# Substitutions in an antibody Fv against a Coat F domain-containing protein

The target was a Coat F domain-containing protein from Clostridia.

Target sequence (residues named without a prefix): MPLTQAELMQLRENLSSELLMIQKCGVYAAQCTDPQLKQLFSSLQQAHQRHYNTLMRHLGGQQLM

Starting Fv (heavy chain H: and light chain L:, each numbered sequentially): VH: QVQLVESGGGLIQPGGSLRLSCAVSGFTLSNALMTWVRQAPGKGLEWVSVIFIAGNTNYADSVVGRFTISRDNSKNTLYLQMNSLRAEDTAVYYCASIESPDDGDDVFAYWGQGTLVTVSS VL: DIQMTQSPSTLSASVGDRVTITCRASQSIFNFVAWYQQKPGKAPKLLIYDASKLQSGVPSRFSGSGSGTEFTLTISSLQPDDFATYYCQQEKNILRITFGQGTKVDIK

Every structure and binding outcome here was predicted by computer rather than measured.

1. The first candidate carried H:I53L/H:D103F/L:K92I. H:I53 had rested against R57 and H58, L:K92 had contacted Q49 and N53, and H:D103 had no steady partner. The variant showed better predicted binding and became the template. H:L53 and L:I92 kept the old contacts, including backbone hydrogen bonds to R57 and N53 respectively, while H:F103 grazed T54 and H:F52 lost M56. Removing charges that are costly to bury may have helped, but the contacts did not explain the gain.

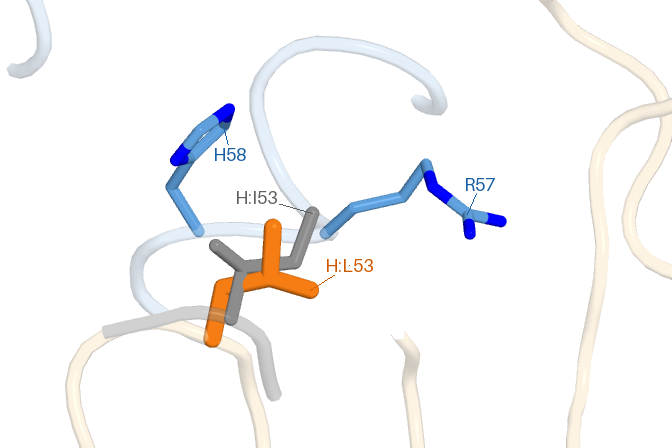
H:I53L beside R57 and H58, with the old side chain gray, the new one orange and target residues blue. These views use one predicted model apiece and draw its polar contacts as dashes; the text counts only contacts that most of the models share.

2. H:L33F/H:N56L/L:F32G replaced residues touching, respectively, R57, L59 and the pair Q49 and R50. Compared with the template, it produced far looser predicted binding. No reliable pose emerged. Glycine probably left a gap where the ring had covered Q49 and R50, although either heavy-chain substitution could have contributed.

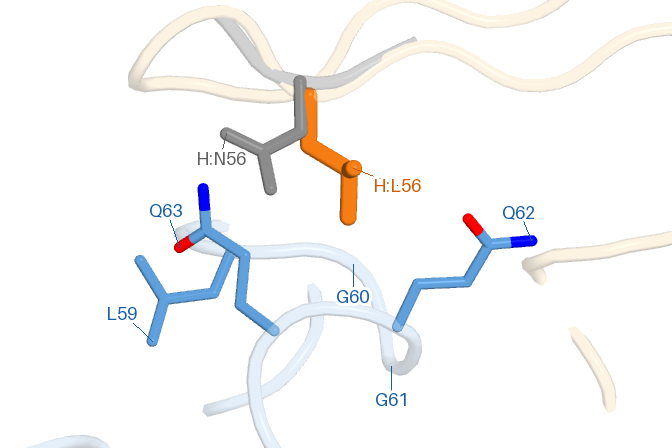
H:N56L, laid onto the template's pose, with target residues L59 through Q63.

3. H:N56Y/L:F30V altered an asparagine hydrogen-bonded to the L59 backbone and a ring lying across Q45, Q46 and Q49. Predicted affinity fell. The new contacts were uncertain, but valine may have been too short to span the glutamines on this helix.

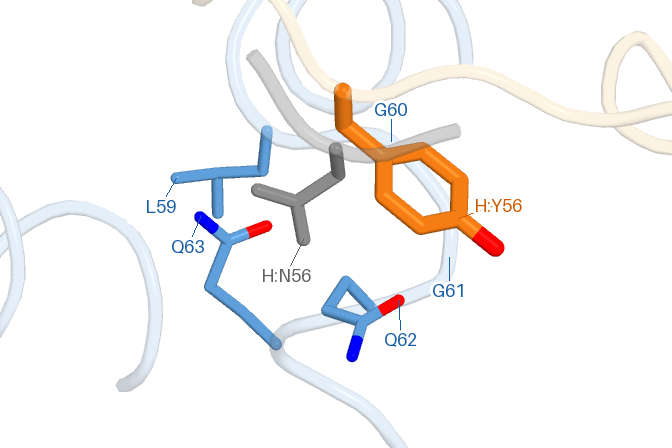
H:N56Y with target residues L59 through Q63.

4. H:L53I/L:V33L/L:I92K restored the starting residues facing R57 and H58 and facing Q49 and N53, and changed L:V33, which had no steady target contact. The variant showed poorer predicted binding. H:I53 kept its backbone bond to R57 but no longer packed against it. H:D106 lost a salt bridge to R57, while H:S100 gained a bond to R57 and H:D102 engaged T54 and R57. This arrangement around the arginine may have been less favorable.

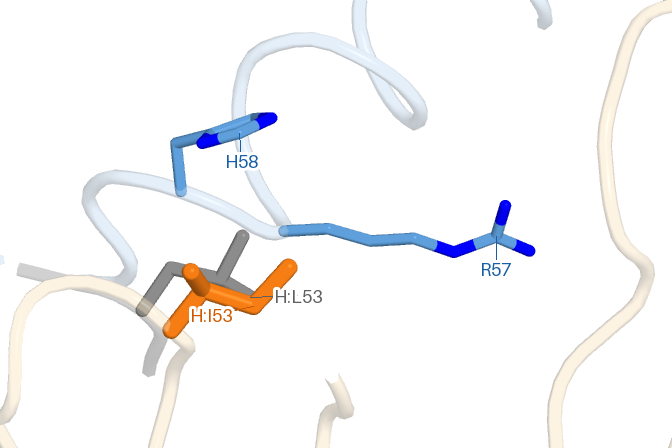
H:L53I beside R57 and H58.

5. H:L33D/H:L53W/L:F32D replaced the leucines against R57, of which H:L53 also met H58, and the ring over Q49 and R50. Relative to the template, it produced much looser modelled binding. The complex could not be placed confidently. Aspartates might seem suited to arginines, but these positions probably needed nonpolar packing, and tryptophan may have crowded its site.

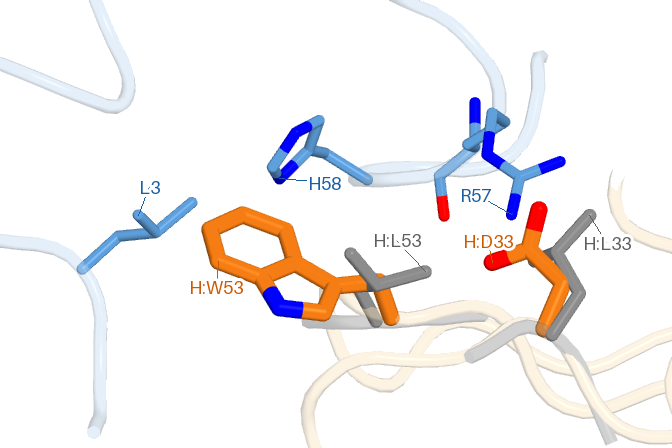
H:L53W/H:L33D, laid onto the template's pose, with target residues L3, R57 and H58.

6. Through H:N56F/L:E91S, the binder was modified at residues hydrogen-bonded to L59 and N53, respectively. Its predicted affinity held about steady, and the template was retained. H:F56 lay against L59 without the hydrogen bond, and L:S91 only brushed N53. Hydrophobic contact may have compensated for the lost polar bonds.

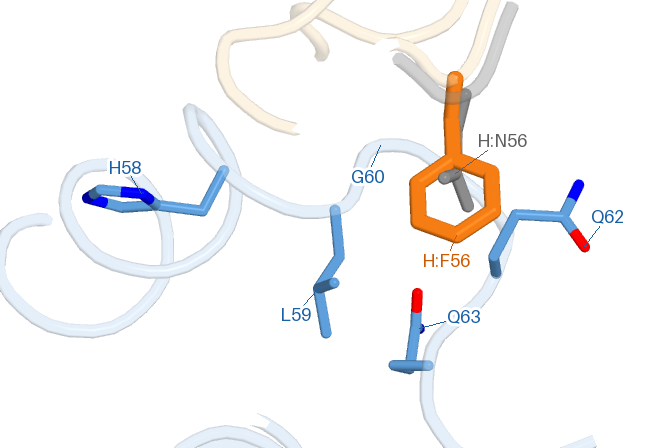
H:N56F with target residues H58, L59, G60, Q62 and Q63.

7. H:L53N/L:N31R changed the leucine against R57 and H58 and an asparagine that hydrogen-bonded to Q46 and R50. The variant showed far poorer predicted binding. Its pose was unresolved, but an arginine near R50 could have caused repulsion, while H:N53 offered less nonpolar surface than leucine.

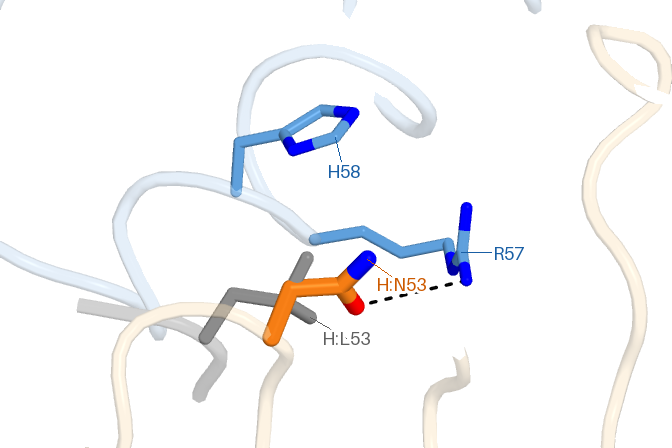
H:L53N beside R57 and H58.

8. H:L53R/H:S100T/H:D106P changed the surroundings of R57, which the leucine had packed against, the serine had grazed and the aspartate had held in a salt bridge. It produced looser computed binding than the template. No dependable structure resulted. Removing a negative charge while adding a positive one plausibly made the site less hospitable to R57.

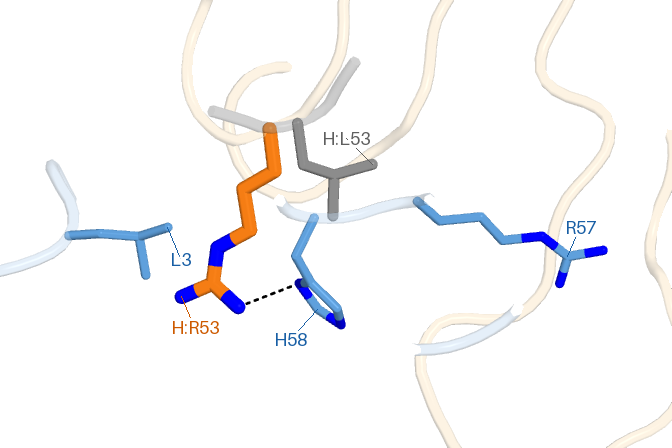
H:L53R with target residues L3, R57 and H58.

9. H:L53I/H:G104D modified the leucine at R57 and H58 and a glycine whose backbone bonded to T54. Predicted affinity fell. H:I53 preserved the leucine's contacts, but H:D104 had no lasting partner and the H:D106 salt bridge to R57 disappeared. The heavy-chain CDR3 loop may have needed glycine's flexibility to settle against the target helix.

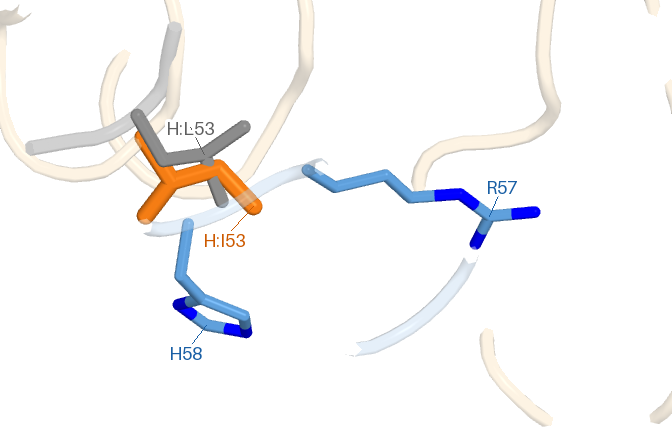
H:L53I with target residues R57 and H58.

10. H:G104S/L:N31R/L:L95G replaced the glycine bonded to T54, the asparagine bonded to Q46 and R50, and a leucine touching M56, G60 and G61. The variant showed much poorer modelled binding. Without a trustworthy pose, restricted loop geometry, repulsion from R50 and lost packing all remained possible causes.

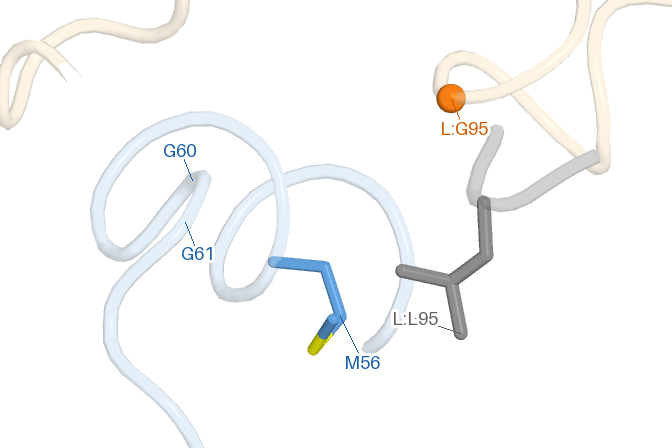
L:L95G near M56, G60 and G61.

11. H:L53I/H:I98L/L:I92K undid the earlier substitutions facing R57 and H58 and facing Q49 and N53, and changed an isoleucine at the fringe of R57. Against the template, it produced looser predicted binding. Contacts could not be assigned. Candidate 4 had shared both reversions, suggesting that at least one was costly.

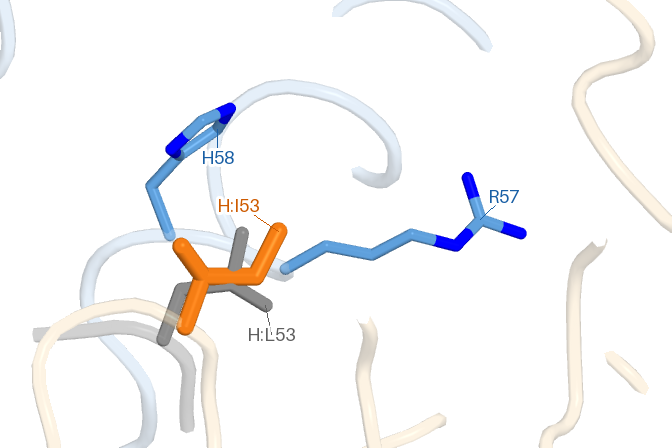
H:L53I next to R57 and H58.

12. H:S30D/L:L95F altered a serine with no steady target contact and the leucine against M56, G60 and G61. Computed affinity fell sharply. The binding geometry was uncertain. A rigid ring may have fitted poorly where the target helix gave way to a loop, although the added charge could also have mattered.

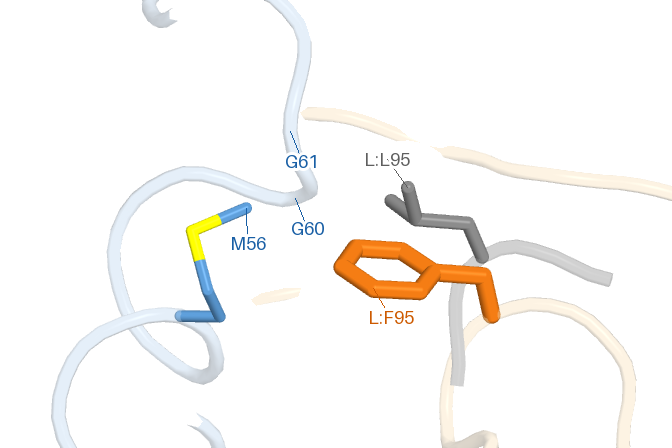
L:L95F near M56, G60 and G61.

13. H:L53I/L:N31D/L:I92K again reverted the residues packed against R57, H58 and Q49, this time also replacing the asparagine bonded to Q46 and R50. The variant showed poorer predicted binding. No convincing pose was found, and any attraction between the aspartate and R50 was apparently insufficient to offset the other changes.

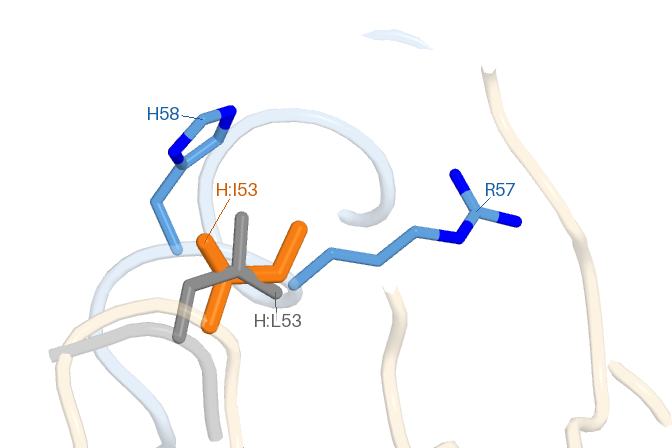
H:L53I alongside R57 and H58.

14. H:N56F/L:F30M/L:L95N replaced the asparagine bonded to L59, the ring across Q45, Q46 and Q49, and the leucine at M56, G60 and G61. It produced tighter predicted binding and became the new template. H:F56 packed against L59 and Q63, and L:M30 still spanned the glutamines, although L:N31 lost its hydrogen bond to Q46. L:N95 gave up M56, stayed against G60 and hydrogen-bonded to the G61 backbone. An amide plausibly suited this glycine-rich loop, whose backbone was accessible, but no substitution could be credited alone.

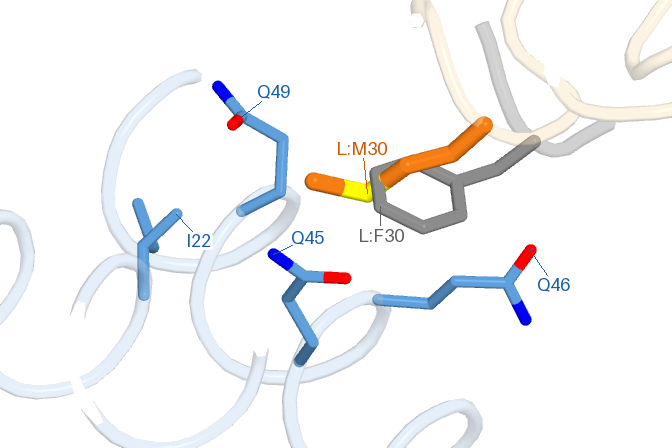
L:F30M with target residues I22, Q45, Q46 and Q49.

15. H:G104I/L:N31D/L:F32Y modified a glycine lightly touching R50, N53 and T54, an asparagine against Q46, and the ring over Q49 and R50. Predicted affinity fell. L:D31 hydrogen-bonded to Q46 and L:Y32 kept the ring's contacts, but H:I104 merely skimmed R50, and H:I98 and H:S100 lost hydrogen bonds to R57. As in candidate 9, replacing the glycine may have disturbed the loop's hold on R57.

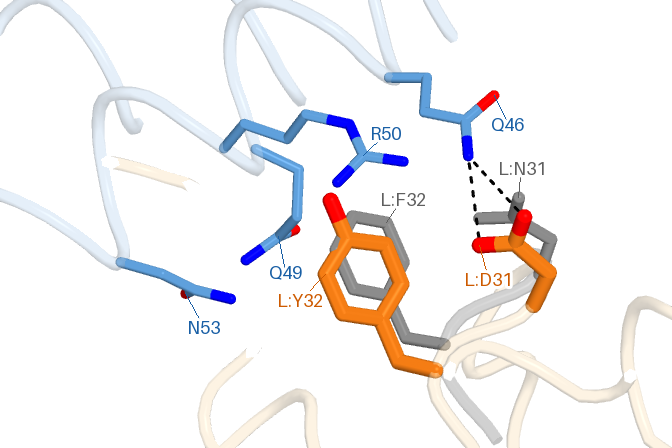
L:F32Y/L:N31D with target residues Q46, Q49, R50 and N53.

16. H:D105P/L:E91S replaced an aspartate salt-bridged to R50 and a glutamate in marginal contact with N53. The variant showed better predicted binding and became the template. H:P105 only brushed R50 and R57, while L:S91 made a backbone hydrogen bond to N53. R57 traded its earlier bonds with H:I98 and H:S100 for backbone bonds with H:S100 and H:P101, and H:D102 settled against T54. Proline may have stabilized a loop shape worth more than the salt bridge, though its effect was not separated from the serine's.

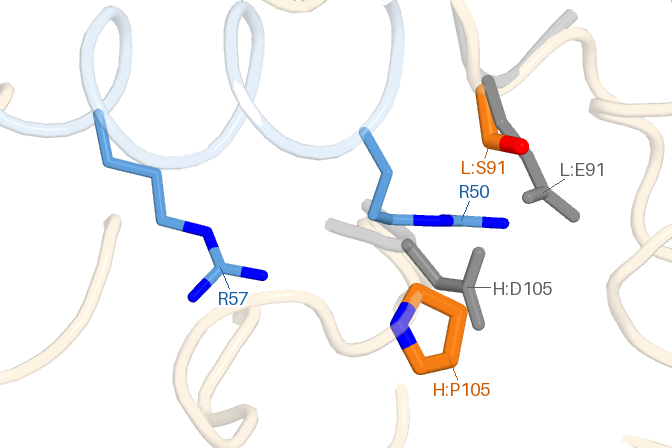
H:D105P/L:E91S with target residues R50 and R57.

17. H:F103L/L:F32L replaced one ring against H51 and T54 and another against Q49 and R50. Compared with the template, it produced looser modelled binding. H:L103 made backbone bonds to R50 and T54 and packed against R50 and H51, but no longer against T54. L:L32 scarcely reached Q49, R50 and N53. Leucine probably offered too little surface at one or both sites.

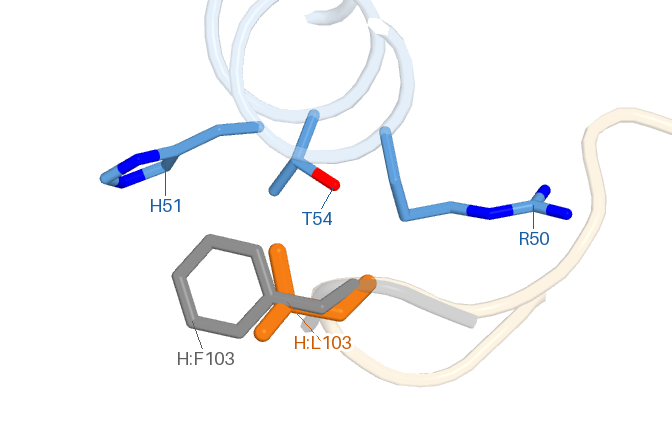
H:F103L beside R50, H51 and T54.

Candidate 16 was the best overall, with far better predicted binding than the starting Fv. It carried H:I53L/H:N56F/H:D103F/H:D105P and L:F30M/L:E91S/L:K92I/L:L95N, accumulated from candidates 1, 14 and 16.

Final sequence: VH: QVQLVESGGGLIQPGGSLRLSCAVSGFTLSNALMTWVRQAPGKGLEWVSVIFLAGFTNYADSVVGRFTISRDNSKNTLYLQMNSLRAEDTAVYYCASIESPDFGPDVFAYWGQGTLVTVSS VL: DIQMTQSPSTLSASVGDRVTITCRASQSIMNFVAWYQQKPGKAPKLLIYDASKLQSGVPSRFSGSGSGTEFTLTISSLQPDDFATYYCQQSININRITFGQGTKVDIK

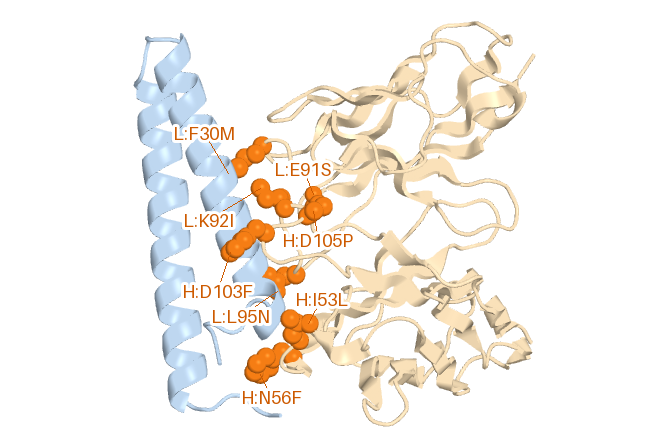
The final complex, with the target pale blue, the binder pale orange and side chains that differ from the start as orange spheres.

The predictions favored a binder that enclosed R57, with nonpolar side chains at H:L33, H:F52, H:L53 and L:I94, a salt bridge from H:D106, and backbone hydrogen bonds from the heavy-chain loops. Along the preceding helical turns, they favored rings at H:F103, against H51 and T54, and at L:F32, against Q49 and R50. The best design also paired L:D50 with R50, laid the long L:M30 across the glutamines, and held N53 through H:D106, L:S91 and L:I92. Where the helix ended, it placed hydrophobic H:F56 against L59 and polar L:N95 at the G61 backbone.

The predictions disfavored candidates that replaced H:L53, gave H:G104 a side chain, shrank L:F32, removed H:D106, put glycine or phenylalanine at L:95, or brought arginine near R50 or R57. Because the substitutions always came in groups, these preferences applied most securely to the combinations tried.